# Reshaping a nanobody's interface, swap by swap

The target was a bacterial S-adenosyl-l-methionine hydroxide adenosyltransferase C-terminal domain-containing protein.

Target sequence: MHWSSVREAHGAVAGTVLHVDRFGNLVTSIRAEAFESFGAVSVRLAGRALPFVGTYGDLTPGQAGALVGGSGRLEIAVREGSAAARLRARRGTPVVVSRSSPVRRVRRRP

Starting nanobody, numbered sequentially along the chain: EVQLVESGGGLVQAGGSLRLSCVASGITLSTLLSAWYRQPPGNERDWVATIHGTDTYEADSVKGRFTVSRDNAKNTLYLQMNSLEPEDTATYYCWDFLEDIWGQGTLVTVSS

Predicted complex (target, then binder):
Amino acid sequence: MHWSSVREAHGAVAGTVLHVDRFGNLVTSIRAEAFESFGAVSVRLAGRALPFVGTYGDLTPGQAGALVGGSGRLEIAVREGSAAARLRARRGTPVVVSRSSPVRRVRRRP
Amino acid sequence: EVQLVESGGGLVQAGGSLRLSCVASGITLSTLLSAWYRQPPGNERDWVATIHGTDTYEADSVKGRFTVSRDNAKNTLYLQMNSLEPEDTATYYCWDFLEDIWGQGTLVTVSS
């Protein structure tokens, strides 16, 4: 049996980089549908934490981040750069999307 | 408790070999995706090798020298390291997709 990365087991979904596109972006095996129910997410590529953003414009120049690309999959990009080169990543590199725990703000006041 | 426990590290001379083991307890290692990482002293944790089903992938720096494998009956992930170089000195960690968890690490020191 081959497990899919679509499951919400333990609040996470995992996959690998499928290929590097012509812009140097990492296209992953993780489809947006696999984590759309998570709300806020945290993304790690090979253990490195990356911000999840709505568009490339949300990144500052040189910043790496994760987003849903035109392929409908999680992609990892560097604004004005190559994610593959910057992050030393390629086909087979593991990627994980987890539910983000909000910063705990337990403010109890009578 | 869910744990991954790495072992097999130690001091070895350049050109030598080691086999690292990662035994899982409290979970069954996934047959989908498991990996080895390493953290050289004073550096970031780097990806080393991935096993995905029957496919393996290795970082360029270890390709041809390191081999990842998994024995599902023993719930164990292995890393066979050959032709070791001083640059391979690091704490080696295993990782499993299902829990997105890490072991405590095992230190490999390669002397020249």

However plausible they look, all structures and binding effects here were computed, not measured.

## CDR3 and the foot of CDR1

The short version for the first step, E99->L in CDR3: likely no change in predicted binding. E99 had only grazed the target's H10, and leucine made no lasting contact, so little seemed to be at stake.

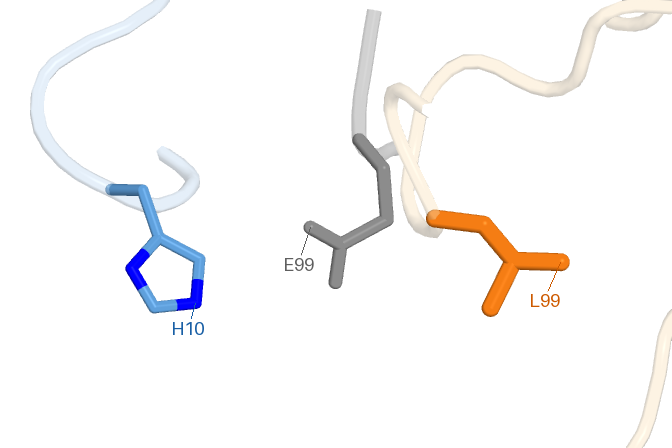
E99->L beside target H10, with the old side chain gray, the new one orange and target residues blue. These views use one predicted model apiece and draw its polar contacts as dashes; only those that persist from model to model count as bonds in the text.

It would seem that A35->K, in CDR1, left predicted affinity far lower. A35 had brushed the target's P94, and the variant could not be placed reliably. A long, charged side chain probably did not fit there.

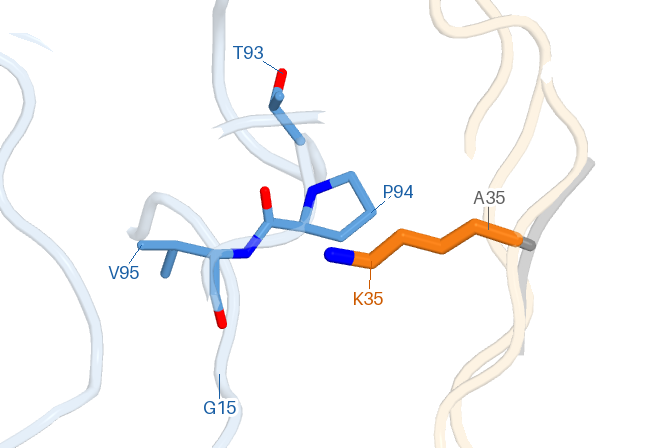
A35->K overlaid near target G15, T93 and P94.

The modelled affinity conferred by T31->S, F97->M and E99->N trailed that of the parent sequence, still the starting design. No dependable pose emerged. Only F97 had made firm contacts, with the target's V13 and A14, making its lost ring a suspect.

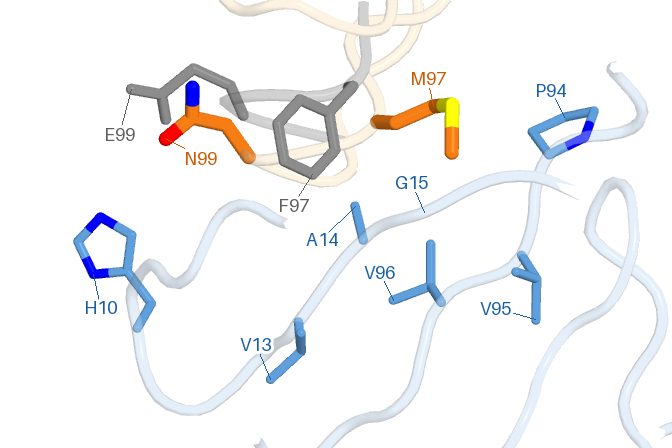
F97->M and E99->N near target H10, V13 and A14.

For T31->I, F97->L and D100->K, the prediction was much worse binding. T31 had been idle, but F97 had lain against target V13 and A14, and D100 against V96. With the docking uncertain, no single swap could be blamed.

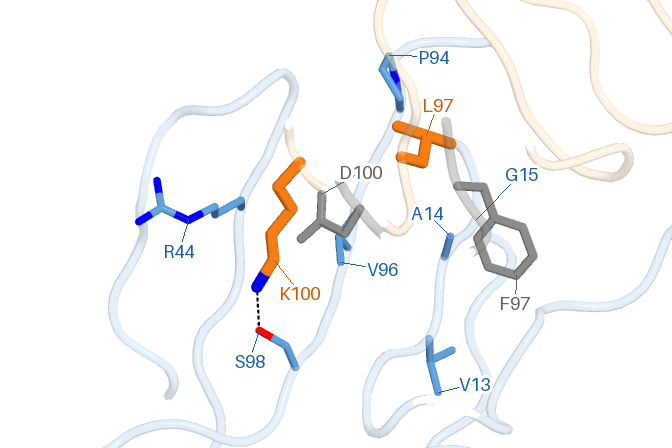
F97->L and D100->K near target V13, A14 and V96.

## CDR2 and its CDR1 neighbors

T50->M appeared to leave computed affinity far lower. This CDR2 threonine had hydrogen-bonded to the backbone of the target's G92, and the variant found no convincing pose. Methionine lacks the hydroxyl and probably needed more room.

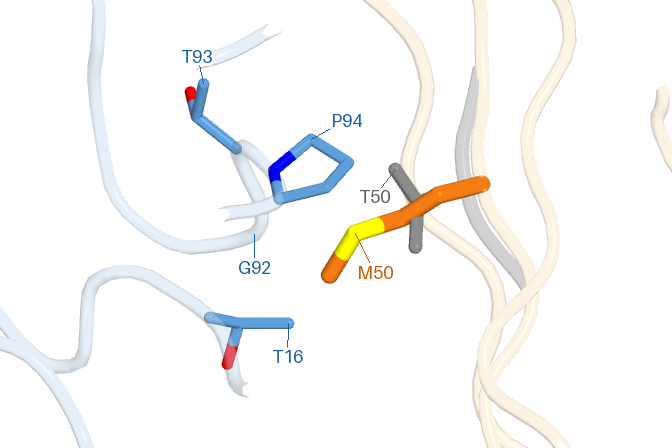
T50->M overlaid near target G92, T93 and P94.

With T50->K, Y57->F and D100->N, predicted affinity fell far behind the parent sequence's, and the pose was unresolved. The threonine's bond to target G92 was again at stake, along with Y57's packing on R91 and G92 and D100's on V96.

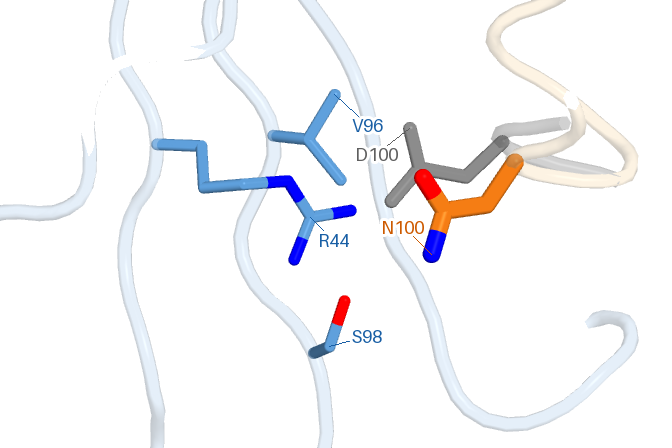
D100->N overlaid near target R44, V96 and S98.

The short version for L29->F, L32->G and H52->I: much better predicted binding, and a new parent sequence. H52 had skimmed the target's T16, whereas in the shifted pose I52 packed against S5, V6 and R7. G32 now grazed R7, while position 29 stayed out of contact. The binder's L33 traded target T16 for P94, and its D60 packed against R90. Trimming residue 32 may have let the hydrophobic isoleucine settle in, though the swaps were not tested separately.

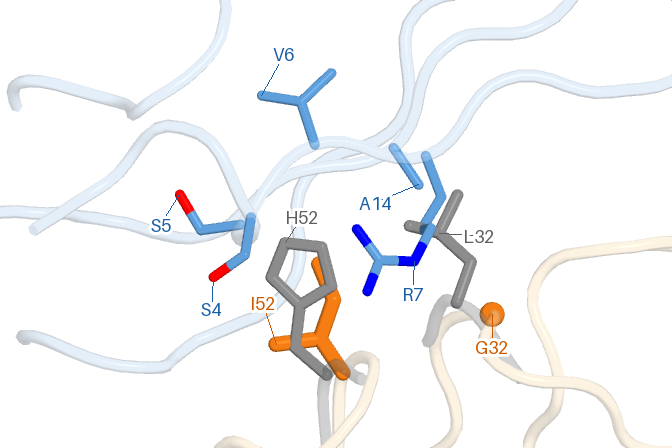
H52->I and L32->G overlaid near target S5, V6 and R7.

## Around the target's R7

It would seem that L98->E, in CDR3, raised predicted affinity, and it joined the parent sequence. Leucine had only brushed the target's A9 and H10, but glutamate formed a salt bridge with R7, the likely source of the gain. The pose moved again: F97 reached target A12, E58 made a backbone hydrogen bond to R90, and K63 came near that same positive residue. D100 lost a salt bridge with target R44.

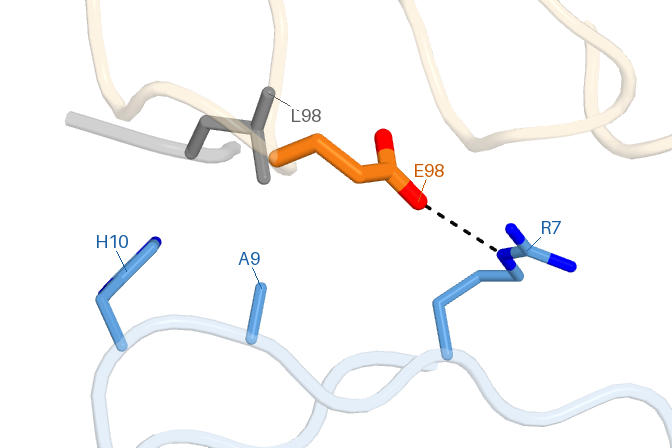
L98->E near target R7, A9 and H10.

The affinity predicted for T50->N, I52->E and F97->L trailed the parent sequence's badly, with no trustworthy pose. Besides disturbing the bond to target G92 and putting a charge against S5, this step shrank F97. That residue by now touched target R7 to A9, A12 to A14 and V96, a spread leucine could probably not cover.

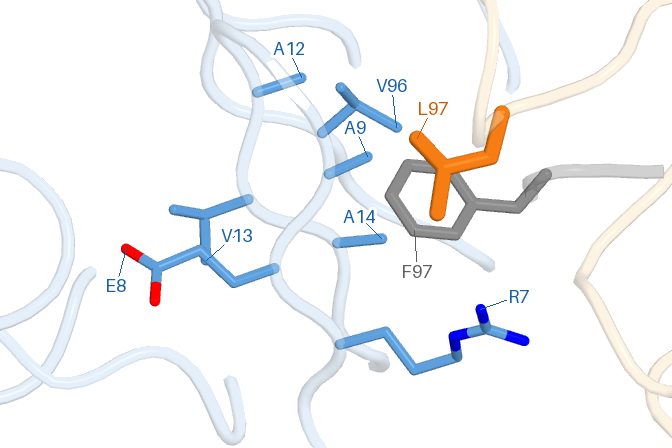
F97->L near target R7, A12, V13 and V96.

For D55->H, E58->V and E98->D, the forecast was essentially unchanged binding, so the parent sequence stayed. Position 55 remained out of contact, and V58 merely grazed target R90 where E58 had hydrogen-bonded. D98 kept the R7 salt bridge and added a backbone hydrogen bond to H10, suggesting either acid could serve.

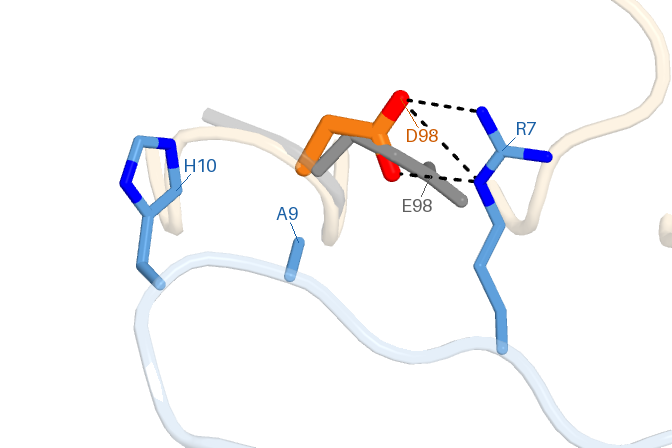
E98->D near target R7, A9 and H10.

G32->P seemed to leave modelled affinity far lower. Glycine had barely met the target's R7, so lost contacts hardly explain why the variant had no reliable pose. Proline may have forced CDR1 into an unsuitable shape.

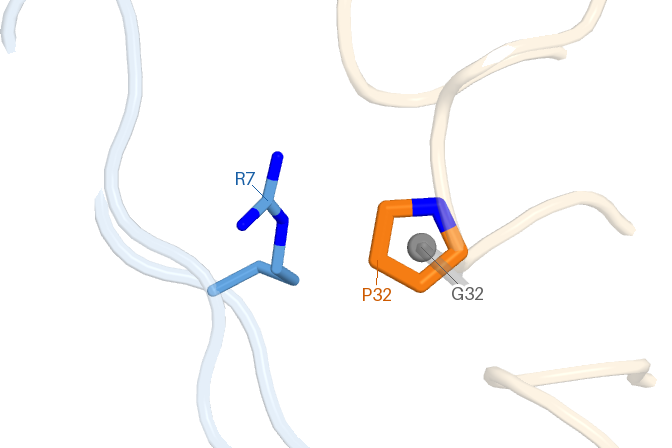
G32->P beside target R7.

The computed affinity conferred by F97->W fell far short of the parent sequence's. Phenylalanine had nestled among the target's A9, A12, V13, V96 and their neighbors, with a backbone hydrogen bond to H10. Tryptophan gave no credible complex, suggesting that its larger ring overfilled the site.

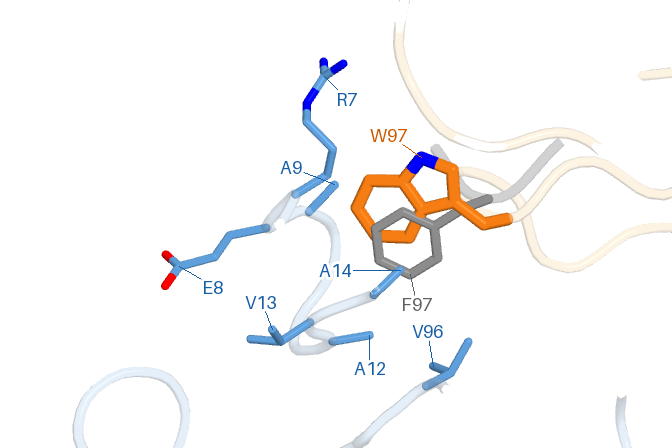
F97->W near target A9, A12, V13 and V96.

## Along the target's A14 and G92

The short version for I52->Y, Y57->Q and F97->T: much worse predicted binding. Placement became uncertain after this step altered the contact with target S5 and removed two rings, one from R91 and G92 and one from the V13 patch. Losing so much packing was plausibly the trouble.

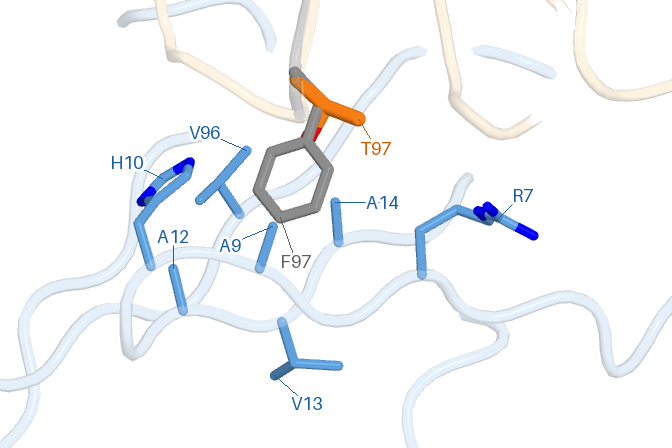
F97->T overlaid near target A12, V13 and V96.

It would seem that G32->W, L33->E and T50->H cut predicted affinity sharply. No firm pose resulted. L33 had rested on the target's A14 and G15, which offer no positive charge to a glutamate, while bulky rings replaced small residues near R7 and G92. Any of these could have contributed.

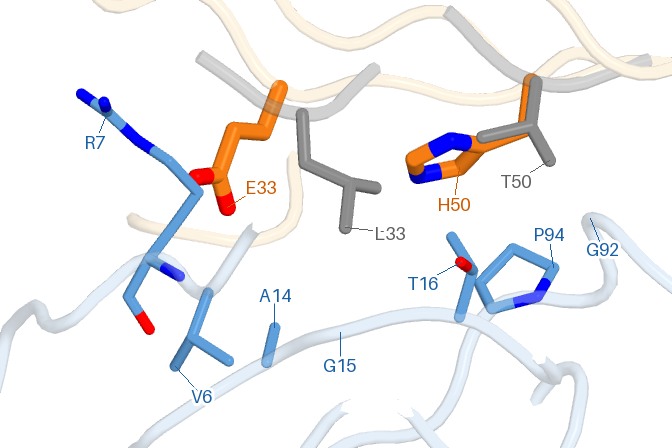
L33->E and T50->H overlaid near target A14, G15 and G92.

Modelled affinity with T50->D, D55->Y and Y57->L lagged far behind the parent sequence's, without a settled pose. D55 had no steady partner to lose. Aspartate, however, would normally be unable to donate threonine's hydrogen bond to target G92, and leucine lacked the flat face Y57 had offered R91 and G92.

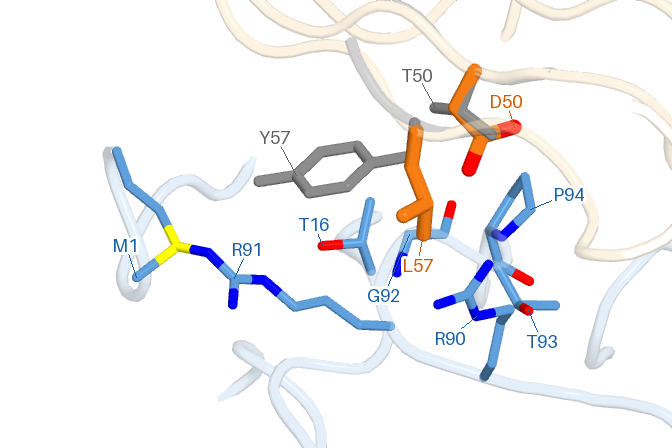
Y57->L and T50->D overlaid near target R91, G92 and P94.

## The rim of the interface

For G32->K, I52->Y and D55->E, the prediction was worse binding. K32 gained a salt bridge with target E8 and packed on A14, Y52 left S5 for G15 and T16, and E55 stayed unengaged. The shifted pose gave F97 and E98 new contacts, but cost L33 its packing on target G15 and E58 its bond to R90. The added contacts apparently did not repay the rearrangement.

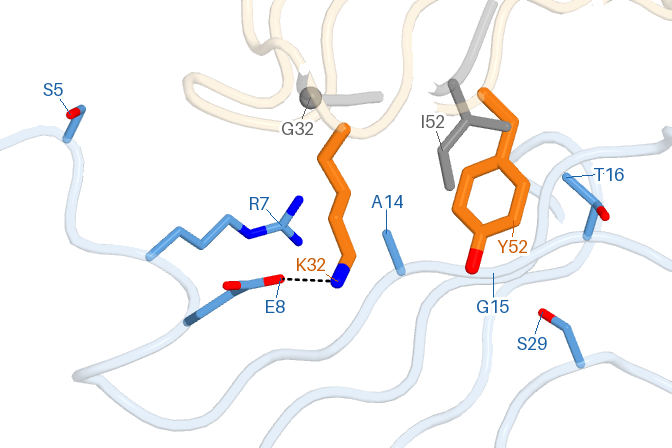
I52->Y and G32->K near target S5, E8, G15 and T16.

T31->K, D55->S and E99->A appeared to leave predicted affinity higher, and all entered the parent sequence. K31 grazed target R7 just as threonine had, and neither S55 nor A99 held a contact. F97 picked up packing on target H10, while L33 lost G15. These small changes do not clearly explain the gain.

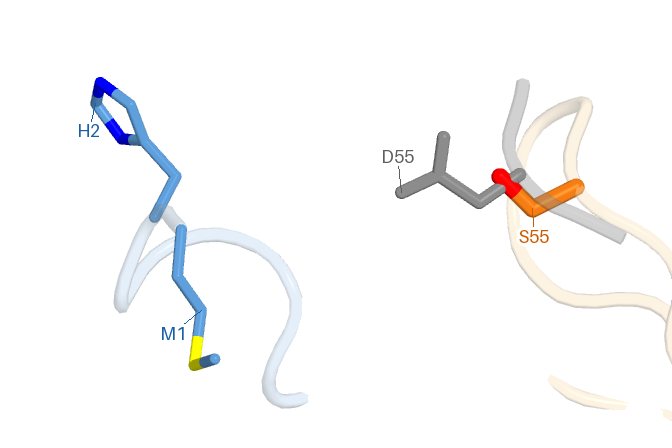
D55->S near target M1 and H2.

The affinity expected from A35->D, T50->S and Y57->M was far below the parent sequence's, and the pose was doubtful. Serine kept a hydroxyl that might have reached target G92, but a charge arrived beside P94 and the ring against R91 was gone, so threonine's own importance could not be separated out.

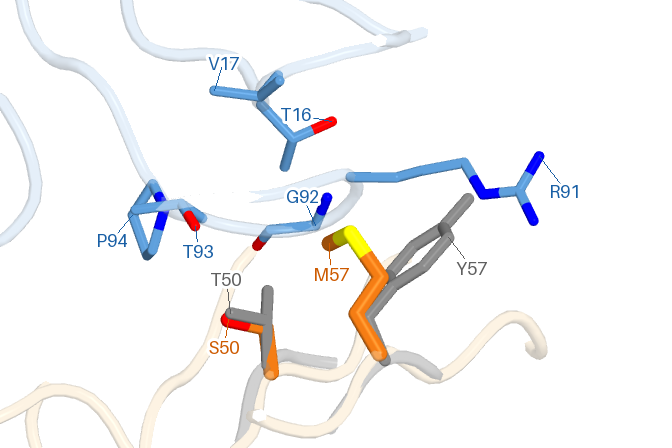
Y57->M and T50->S overlaid near target R91, G92 and P94.

## What the target wants

The best design carried L29->F, T31->K, L32->G, H52->I, D55->S, L98->E and E99->A. It had a confidently modelled interface and was predicted to bind far better than the start.

Final sequence: EVQLVESGGGLVQAGGSLRLSCVASGITFSKGLSAWYRQPPGNERDWVATIIGTSTYEADSVKGRFTVSRDNAKNTLYLQMNSLEPEDTATYYCWDFEADIWGQGTLVTVSS

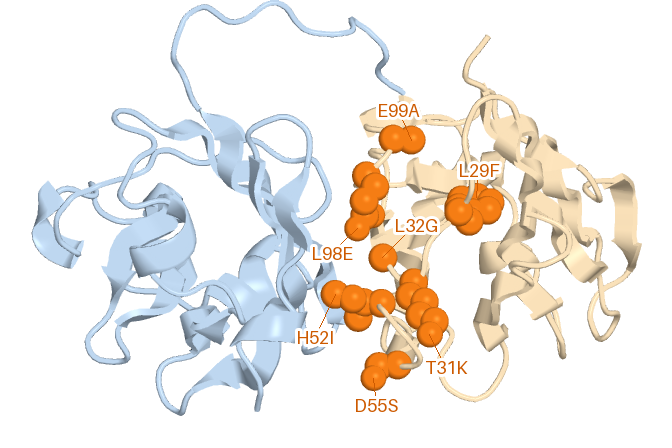
The final complex, target pale blue and binder pale orange, with side chains that differ from the start as orange spheres.

The predictions favor phenylalanine at binder position 97, filling the patch around target A12, V13 and V96, and an acid at 98 facing R7. They favor T50 bonding to the backbone of target G92 and, on evidence from combined swaps only, G32 with I52 near R7, L33 on A14 and Y57 against R91 and G92.

The rest of the interface went untested. The binder's W47 and W95 covered target P94, its Y37 met A46, and its acidic D46 and D60 paired with R88 and R90.

Positions 55 and 99 looked tolerant. The predictions argue against proline at 32, lysine at 35, methionine at 50 and tryptophan at 97. Every variant that replaced T50, Y57 or F97 was predicted to bind worse, so those are best left alone.